# Tuning a minibinder against a Lewinellaceae NERD domain-containing protein

The target is a NERD domain-containing protein from Lewinellaceae.

Target sequence: MTFNESGLEFNFGKGWVVKKYDEHAYFRSLSGMGLKGVDFIAIRDQQELIFIEVKNYRTRYNPEMDRSFDVAAKPAAELAYELKRKSEDTLLAIDAVLQYYRRSWWYRRLRNLWMRWPWLQHNRAFWSRADELANHHLHYVVWLALDFDDPENYEEELLFHLNLMQIEAVDRISIANGKHSPFGDEVRVVVP

Starting binder sequence: MSRRRRRRAFRAYLRALRRLRRAGLDSDDAVEALKAEFRRAYPDFDPVRDAAERFRRLGPVDV

In silico complex, binder last:
């Protein structure tokens, strides 16, 4: 599956079912009221829920570093707080959509039948499974594109703050970039 | 703040957001500024919680 986000092209391998937050009309309605989520929600191998937030702080189209108009990375602690809000807001959005689905007697009667693979691509199955996995199997990935000469200090500081924030339901946090991916070849990212 | 007052504040926020959107002035920065203004005016204003609660009650609606 291939997606574009923040000027990057994401390619997900077999065993991945991936949705963009704004792909579904219900989540677009929530976003229209200001409840915005992470960029990607994915289920890997039917068992692992993954949130992916893309932060592209590379200087696209203008490499001059001394201009106040260039995109600049915010302090790591500030970014960590924003990322915490995004993850927890996404969980709240998923819960809201599932509570709305549960109002239907048809959904309540048949939900267990359609949450199985290969039905996972379908929205009701996908979001029902995501809600089940959210308690203890959430892996939060921050895909961070930096033009820094020494990005490792910023990445380490960001991860430190993220771990301190005790983000709800998150089992594991990873910082990913072009040199390091926690999924190896399963997720490939290309600058088009 | 009571549930009735929270909903009133949230409806006022949604009206303001619709005005921004209709005028094409609803950049991410403008929306965050609007949220900040309502947080200053209304104790315990929480547009994320209130959007989720409204969706659970009414389902998808246009804003």

All structures and binding outcomes described here are computed predictions, and none comes from an experiment.

## Helix 3 and the surface around target M33

The first mutant combines A51L and V61S. In the starting binder, A51 on helix 3 rests against target M33 and L35, while V61 in the C-terminal loop makes a backbone hydrogen bond to target S29. Predicted affinity falls. The binder adopts a different pose, with L51 against target A96 and S61 grazing target N123. Leucine may not fit where alanine sat, though either mutation could cause the shift. The starting design remains the current lead.

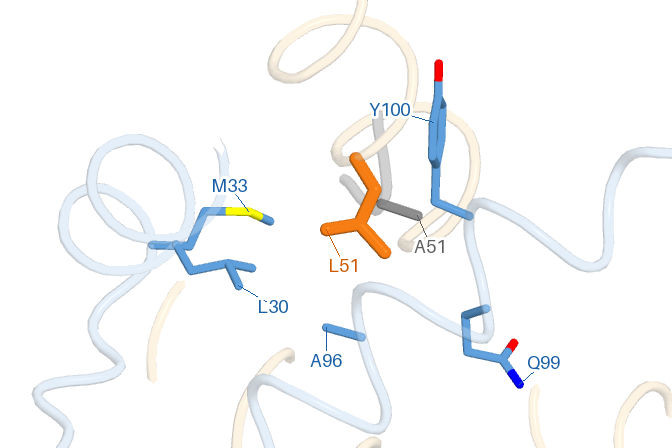
A51L near target L30, M33, A96, Q99 and Y100, with the old binder laid onto the new pose, the old side chain gray, the new one orange and target residues blue. Here and below, any dashes link polar atoms that lie close in one sampled model; the text counts only contacts that most of the models share.

Next come A52L and P60V. Binder A52 on helix 3 touches target L92, and the loop residue P60 lies against the aromatic target residues Y26 and Y100. The pair is predicted to weaken binding greatly. No reliable pose emerges, so the new contacts are unknown. Leucine might crowd the helix, and losing proline's rigid ring might loosen the loop.

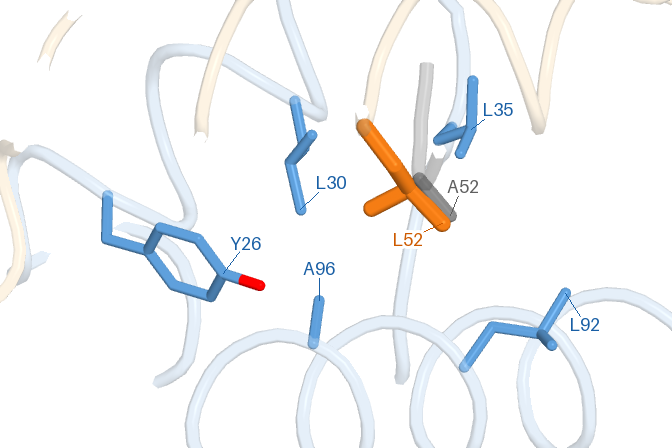
A52L with target Y26, L30, L35, L92 and A96.

L17Y, R21Y and A51M approach one stretch of the target from two helices. On helix 1, L17 contacts target M33 and R21 hydrogen-bonds to the backbone of target G32, while A51 meets target M33 and L35. Predicted affinity falls steeply, and the binder cannot be placed with confidence. Added bulk on both sides of target M33 is a plausible cause.

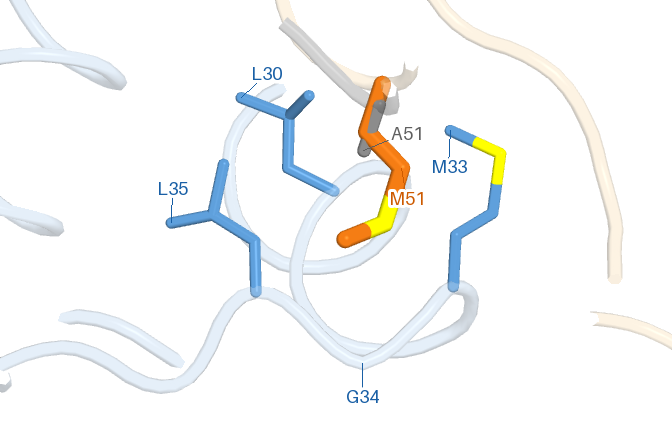
A51M beside target L30, M33, G34 and L35.

Another mutant joins A51M to L17M and R57Y. Binder L17 and A51 both touch target M33, whereas R57 on helix 3 only brushes target R103. This set is also predicted to weaken binding severely, leaving no dependable pose. A51M is common to this mutant and the previous one, which makes it a suspect without isolating its effect.

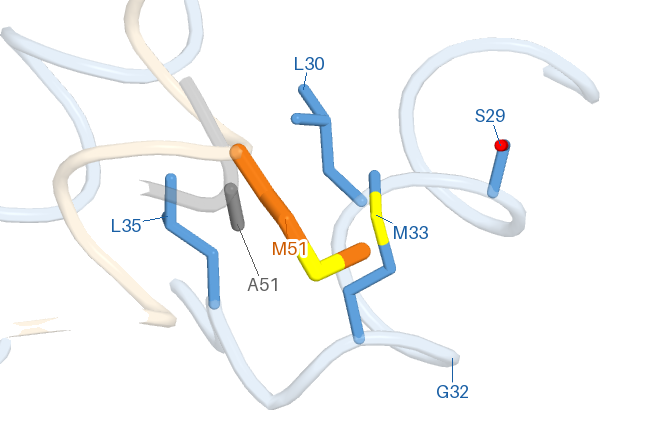
A51M, with the mutant laid onto the earlier design's pose, near target S29, L30, G32, M33 and L35.

F10L, R54H and L58H alter helices 1 and 3. Binder F10 and R54 both lean on target M33, and L58 makes a glancing contact with target Y100. Predicted affinity rises, and all three mutations pass into the current lead.

Neither L10 nor H54 holds a steady contact, and H58 still only skims target Y100. Elsewhere, binder Y13, F55 and V61 gain packing against target M33. Binder A51 loses its packing with target L35, A52 loses its packing with target L92, and R56 gives up a backbone hydrogen bond to target R103. Smaller side chains at positions 10 and 54 may let other residues settle around the flexible methionine, but no single mutation can take the credit.

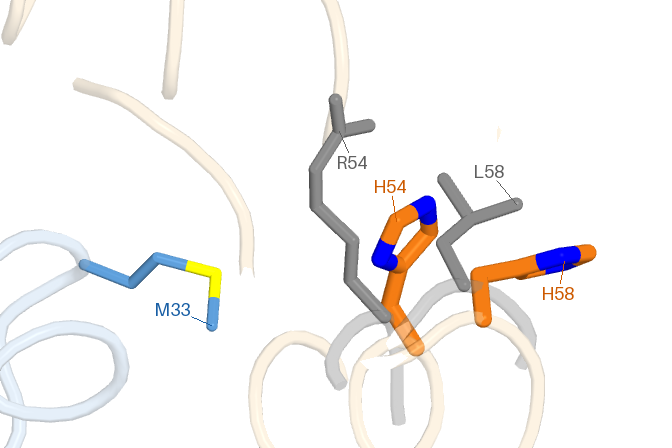
L58H and R54H with target M33.

## The hydrophobic patch and neighboring target D95

L17W, F55D and V63L are tested together. Binder L17 touches target M33, and V63 touches target G32. F55 on helix 3 sits in a hydrophobic patch formed by target Y26, L30, M33, A96, V97 and Y100. Predicted affinity falls far below that of the current lead, and no trustworthy pose remains. F55D is the likeliest cause, since it removes a broad nonpolar contact and offers a charge that is costly to bury. The other mutations may contribute.

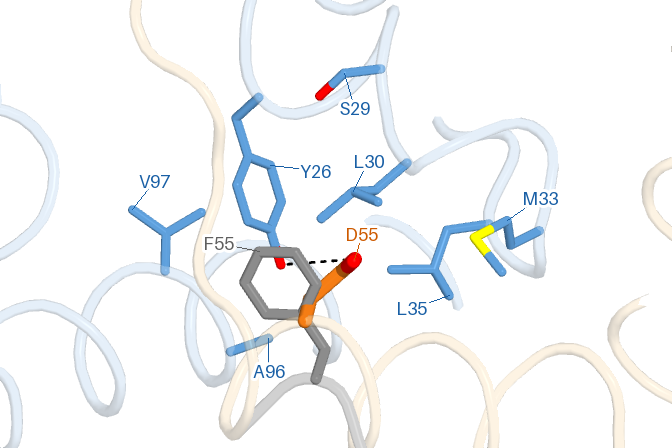
F55D among target Y26, S29, L30, M33, L35, A96 and V97.

The next mutant carries R21S, A51F and R56H. In the current lead, R21 barely reaches target G32 and A51 contacts target M33. R56 on helix 3 forms a salt bridge with target D95 and lies along target A96 and Q99. The combination is predicted to weaken binding sharply, and its pose is uncertain. Histidine, shorter and mostly neutral, is probably a poor partner for the aspartate, while phenylalanine may crowd position 51.

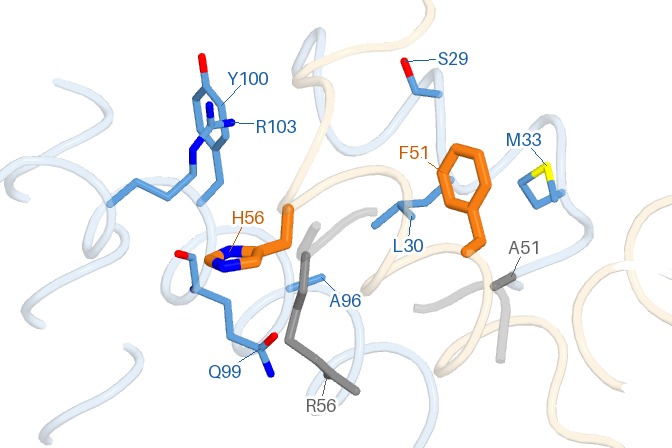
R56H and A51F with target S29, L30, M33, A96, Q99, Y100 and R103.

A51Q, R56K and R57A all lie on helix 3, where A51 touches target M33, R56 pairs with target D95 and R57 grazes target R103. Predicted affinity falls by a large margin. Yet Q51 packs against target M33 and L35 and hydrogen-bonds to the M33 backbone, K56 retains the salt bridge and packing, and A57 keeps its faint contact. Binder Y13 and F55, however, lose their packing with target M33. Glutamine may be gaining contacts at the expense of more valuable ones made by its neighbors.

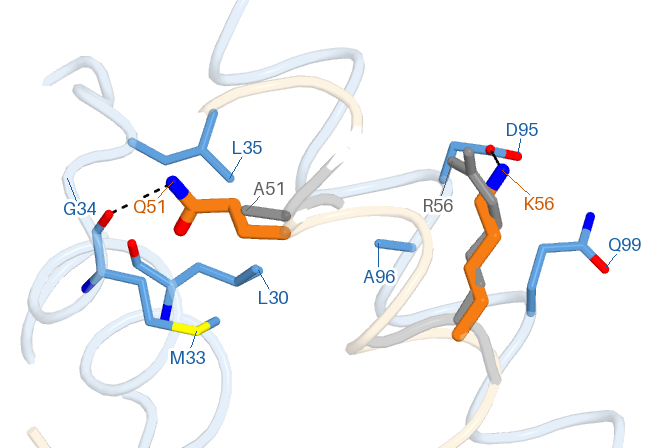
R56K and A51Q near target L30, M33, G34, L35, D95, A96 and Q99.

L14Y, E32D and A51Y place a mutation on each helix. Binder L14 and A51 contact target M33, and E32 on helix 2 rests against target K36. Together they are predicted to weaken binding. Y14 stays on target M33, D32 forms a salt bridge with target K36, and Y51 hydrogen-bonds to target S29 while touching target L30 and M33.

In exchange, binder F55 and V61 lose their packing with target M33, V61 loses its hydrogen bond to target S29, and binder K35 comes near the similarly charged target K36. Again, a larger residue at position 51 seems to compete with its neighbors.

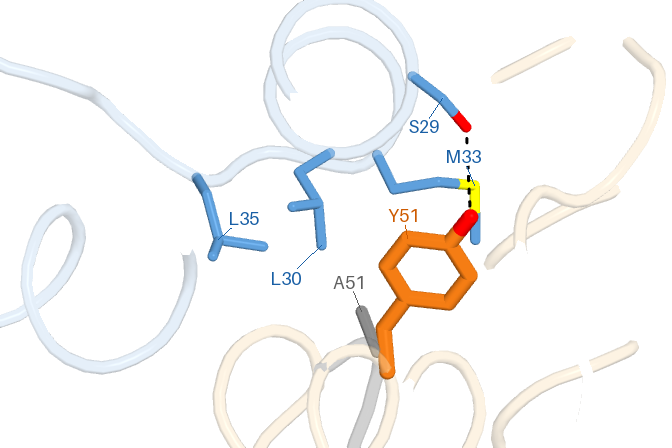
A51Y beside target S29, L30, M33 and L35.

F55M, V61Y and V63Y involve the hydrophobic patch and the C-terminal loop. Binder F55 fills the patch, V61 contacts target S29 and M33, and V63 lies on target G32. With these mutations, predicted affinity falls. Both tyrosines preserve the valines' contacts. M55 still reaches target Y26, L30, A96 and V97, but no longer M33 or Y100. Binder P60 also loses its packing with target Y100, although A52 regains target L92. Hydrophobicity alone may be insufficient at position 55, where a flat ring appears to cover the patch better.

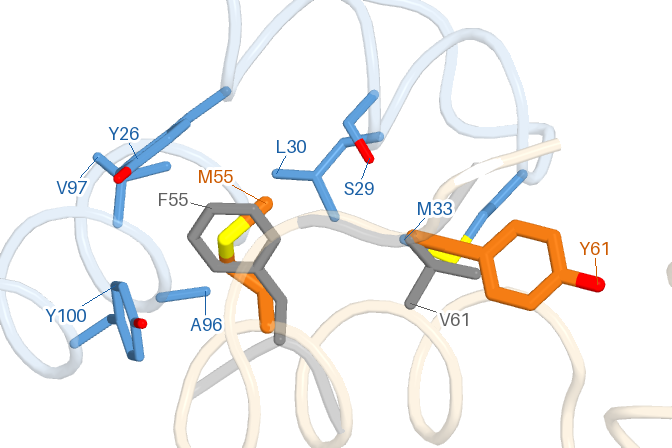
F55M and V61Y with target Y26, S29, L30, M33, A96, V97 and Y100.

## Target G32 to K36 and the helices facing them

Y13R and R56F each replace a residue that makes a polar contact. Binder Y13 on helix 1 packs against target M33 and hydrogen-bonds to its backbone, and R56 pairs with target D95. The mutant is predicted to weaken binding drastically, with no convincing placement on the target. Phenylalanine cannot form the salt bridge, and a flexible arginine probably cannot reproduce tyrosine's combination of ring and hydroxyl.

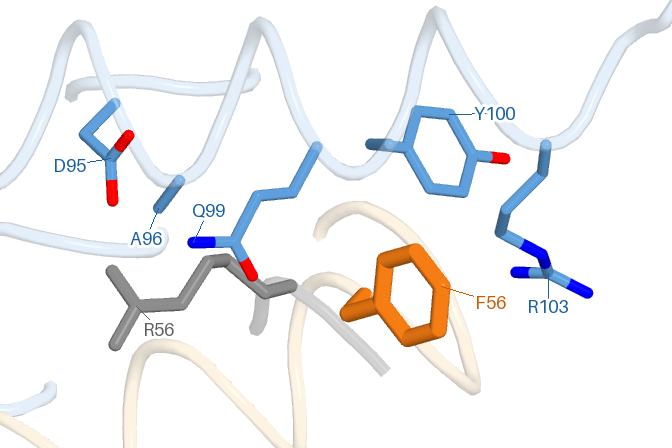
R56F near target D95, A96, Q99, Y100 and R103.

E32L and K35H on helix 2 are combined with H58F. Binder E32 touches target K36, K35 hydrogen-bonds to the backbone of target G34, and H58 skims target Y100. Predicted affinity is essentially unchanged, so the current lead stays.

L32 now lies against target Y81, E82 and R85, while H35 only grazes target G34 and F58 remains marginal at target Y100. Binder D28 and D29 gain salt bridges with target K86 and K74, respectively, but D28 also approaches the negative target E82, and F55 loses its packing with target M33. The gains and losses may roughly cancel.

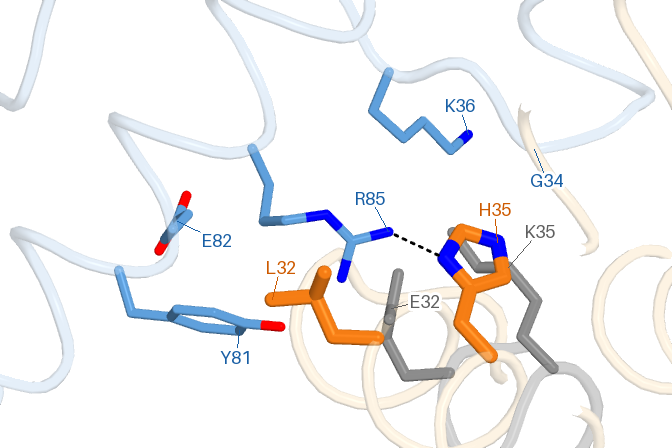
E32L and K35H with target G34, K36, Y81, E82 and R85.

Y13F, L17R and R21Y run along one face of helix 1. Binder Y13 and L17 contact target M33, with Y13 also bonding to its backbone, and R21 lightly touches target G32. Here predicted affinity falls a long way. F13, lacking the hydroxyl, loses the hydrogen bond and most of its contact. R17 packs against target G32 and bonds to its backbone, and Y21 finds no steady partner.

Binder F55 also leaves target M33, though H54 gains contact there, A52 meets target L92 and R57 makes a backbone hydrogen bond to target R103. These additions apparently cannot replace the original grip on the methionine.

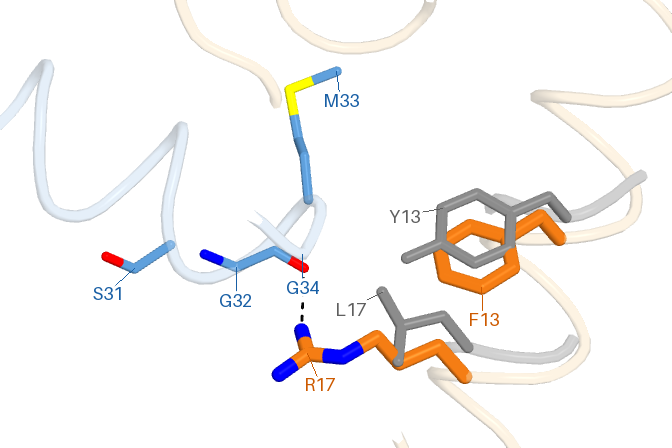
L17R and Y13F beside target S31, G32, M33 and G34.

K35S, A51M and P60R replace, in turn, a hydrogen-bond donor to target G34, a small contact with target M33, and a ring resting on target Y26 and Y100. They are predicted to weaken binding greatly. Without a reliable pose the reasons are tentative: serine may be too short, methionine too large, and arginine too flexible to stand in for proline.

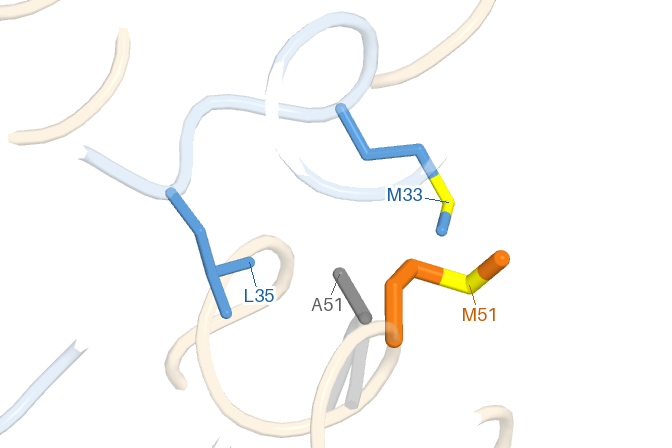
A51M near target M33 and L35, with the mutant laid onto the earlier design's pose.

## The binder's outer surface and the interface rim

R7E on helix 1 and Y42L in a loop change binder residues that have no steady contact with the target. The pair is predicted to strengthen binding, and both mutations join the current lead. Neither new residue holds a contact either, so the interface does not explain the gain. One possibility is that glutamate eases repulsion within the binder's arginine-rich first helix, but the two mutations are not tested separately.

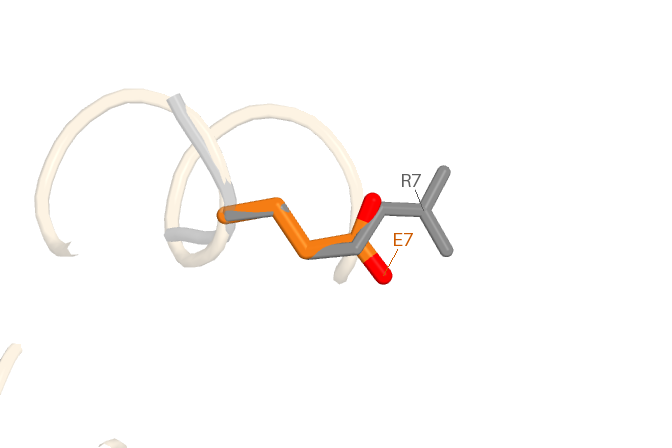
R7E, with no target residue close enough to be drawn.

A52H and V61L follow. In the current lead, A52 sits just within reach of target L30, L35, L92 and A96, and V61 contacts target S29 and M33. Predicted affinity falls sharply. L61 keeps the valine's contacts, while H52 packs against target L92 and A96 and hydrogen-bonds to target D95. Binder R56 loses its salbridge partner, that same aspartate, which suggests that histidine displaces a better interaction. Binder R21 gains a hydrogen bond to target G32, and D28 pairs with target K86 while nearing the like-charged target E82.

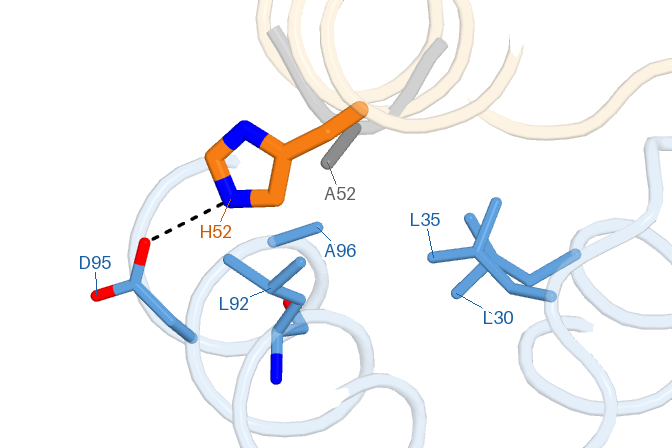
A52H among target L30, L35, L92, D95 and A96.

E32F, V48G and R49T alter helices 2 and 3. Binder E32 now packs against target R85 and forms a salt bridge with it, V48 touches target L35, and R49 brushes target L92. Predicted affinity holds about level, and the mutations are not kept. F32 spreads across target K36, E82, R85 and K86, while G48 and T49 make only faint contacts. Binder D28 gains packing with target K36 and a salt bridge with target K86 but approaches target E82, and K35 loses its packing with target G34. Broader contact from helix 2 may offset the lost valine and glutamate interactions.

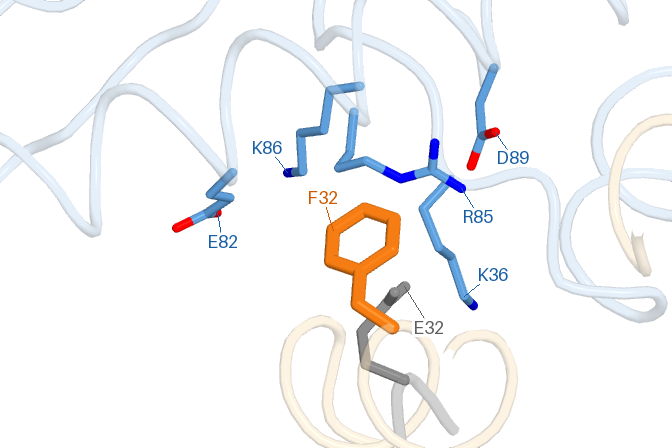
E32F with target K36, E82, R85, K86 and D89.

## The whole interface

The best design carries R7E, F10L, Y42L, R54H and L58H. Its modelled interface is confident, and its predicted affinity is far above that of the starting binder.

Final binder sequence: MSRRRRERALRAYLRALRRLRRAGLDSDDAVEALKAEFRRALPDFDPVRDAAEHFRRHGPVDV

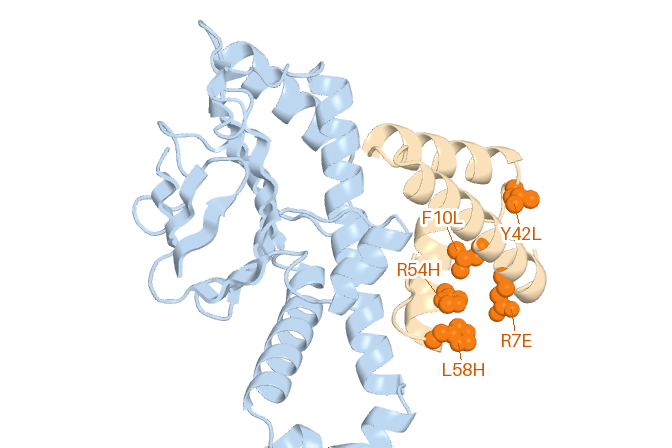
The final complex, with the target pale blue, the binder pale orange and the side chains that differ from the start shown as orange spheres.

The predictions favor a binder that surrounds target M33 and fills the adjacent hydrophobic patch. Binder L14, L17, A51 and V61 supply nonpolar packing around the methionine, and the hydroxyl of Y13 bonds to its backbone. An aromatic F55 covers the patch, supported by P60 against target Y26 and Y100. At the edges, a long, positive R56 pairs with target D95, and the backbone of V61 bonds to target S29. Binder positions 32, 35, 48 and 49 appear more tolerant.

The predictions disfavor enlarging A51 or A52, replacing the ring of F55 or P60, and giving up the Y13 hydrogen bond or the R56 salt bridge, although each of these lessons comes from combined mutations. None of the retained mutations makes a substantial target contact itself. For this target, predicted affinity rises when the central contacts are preserved and the residues around and behind them are adjusted.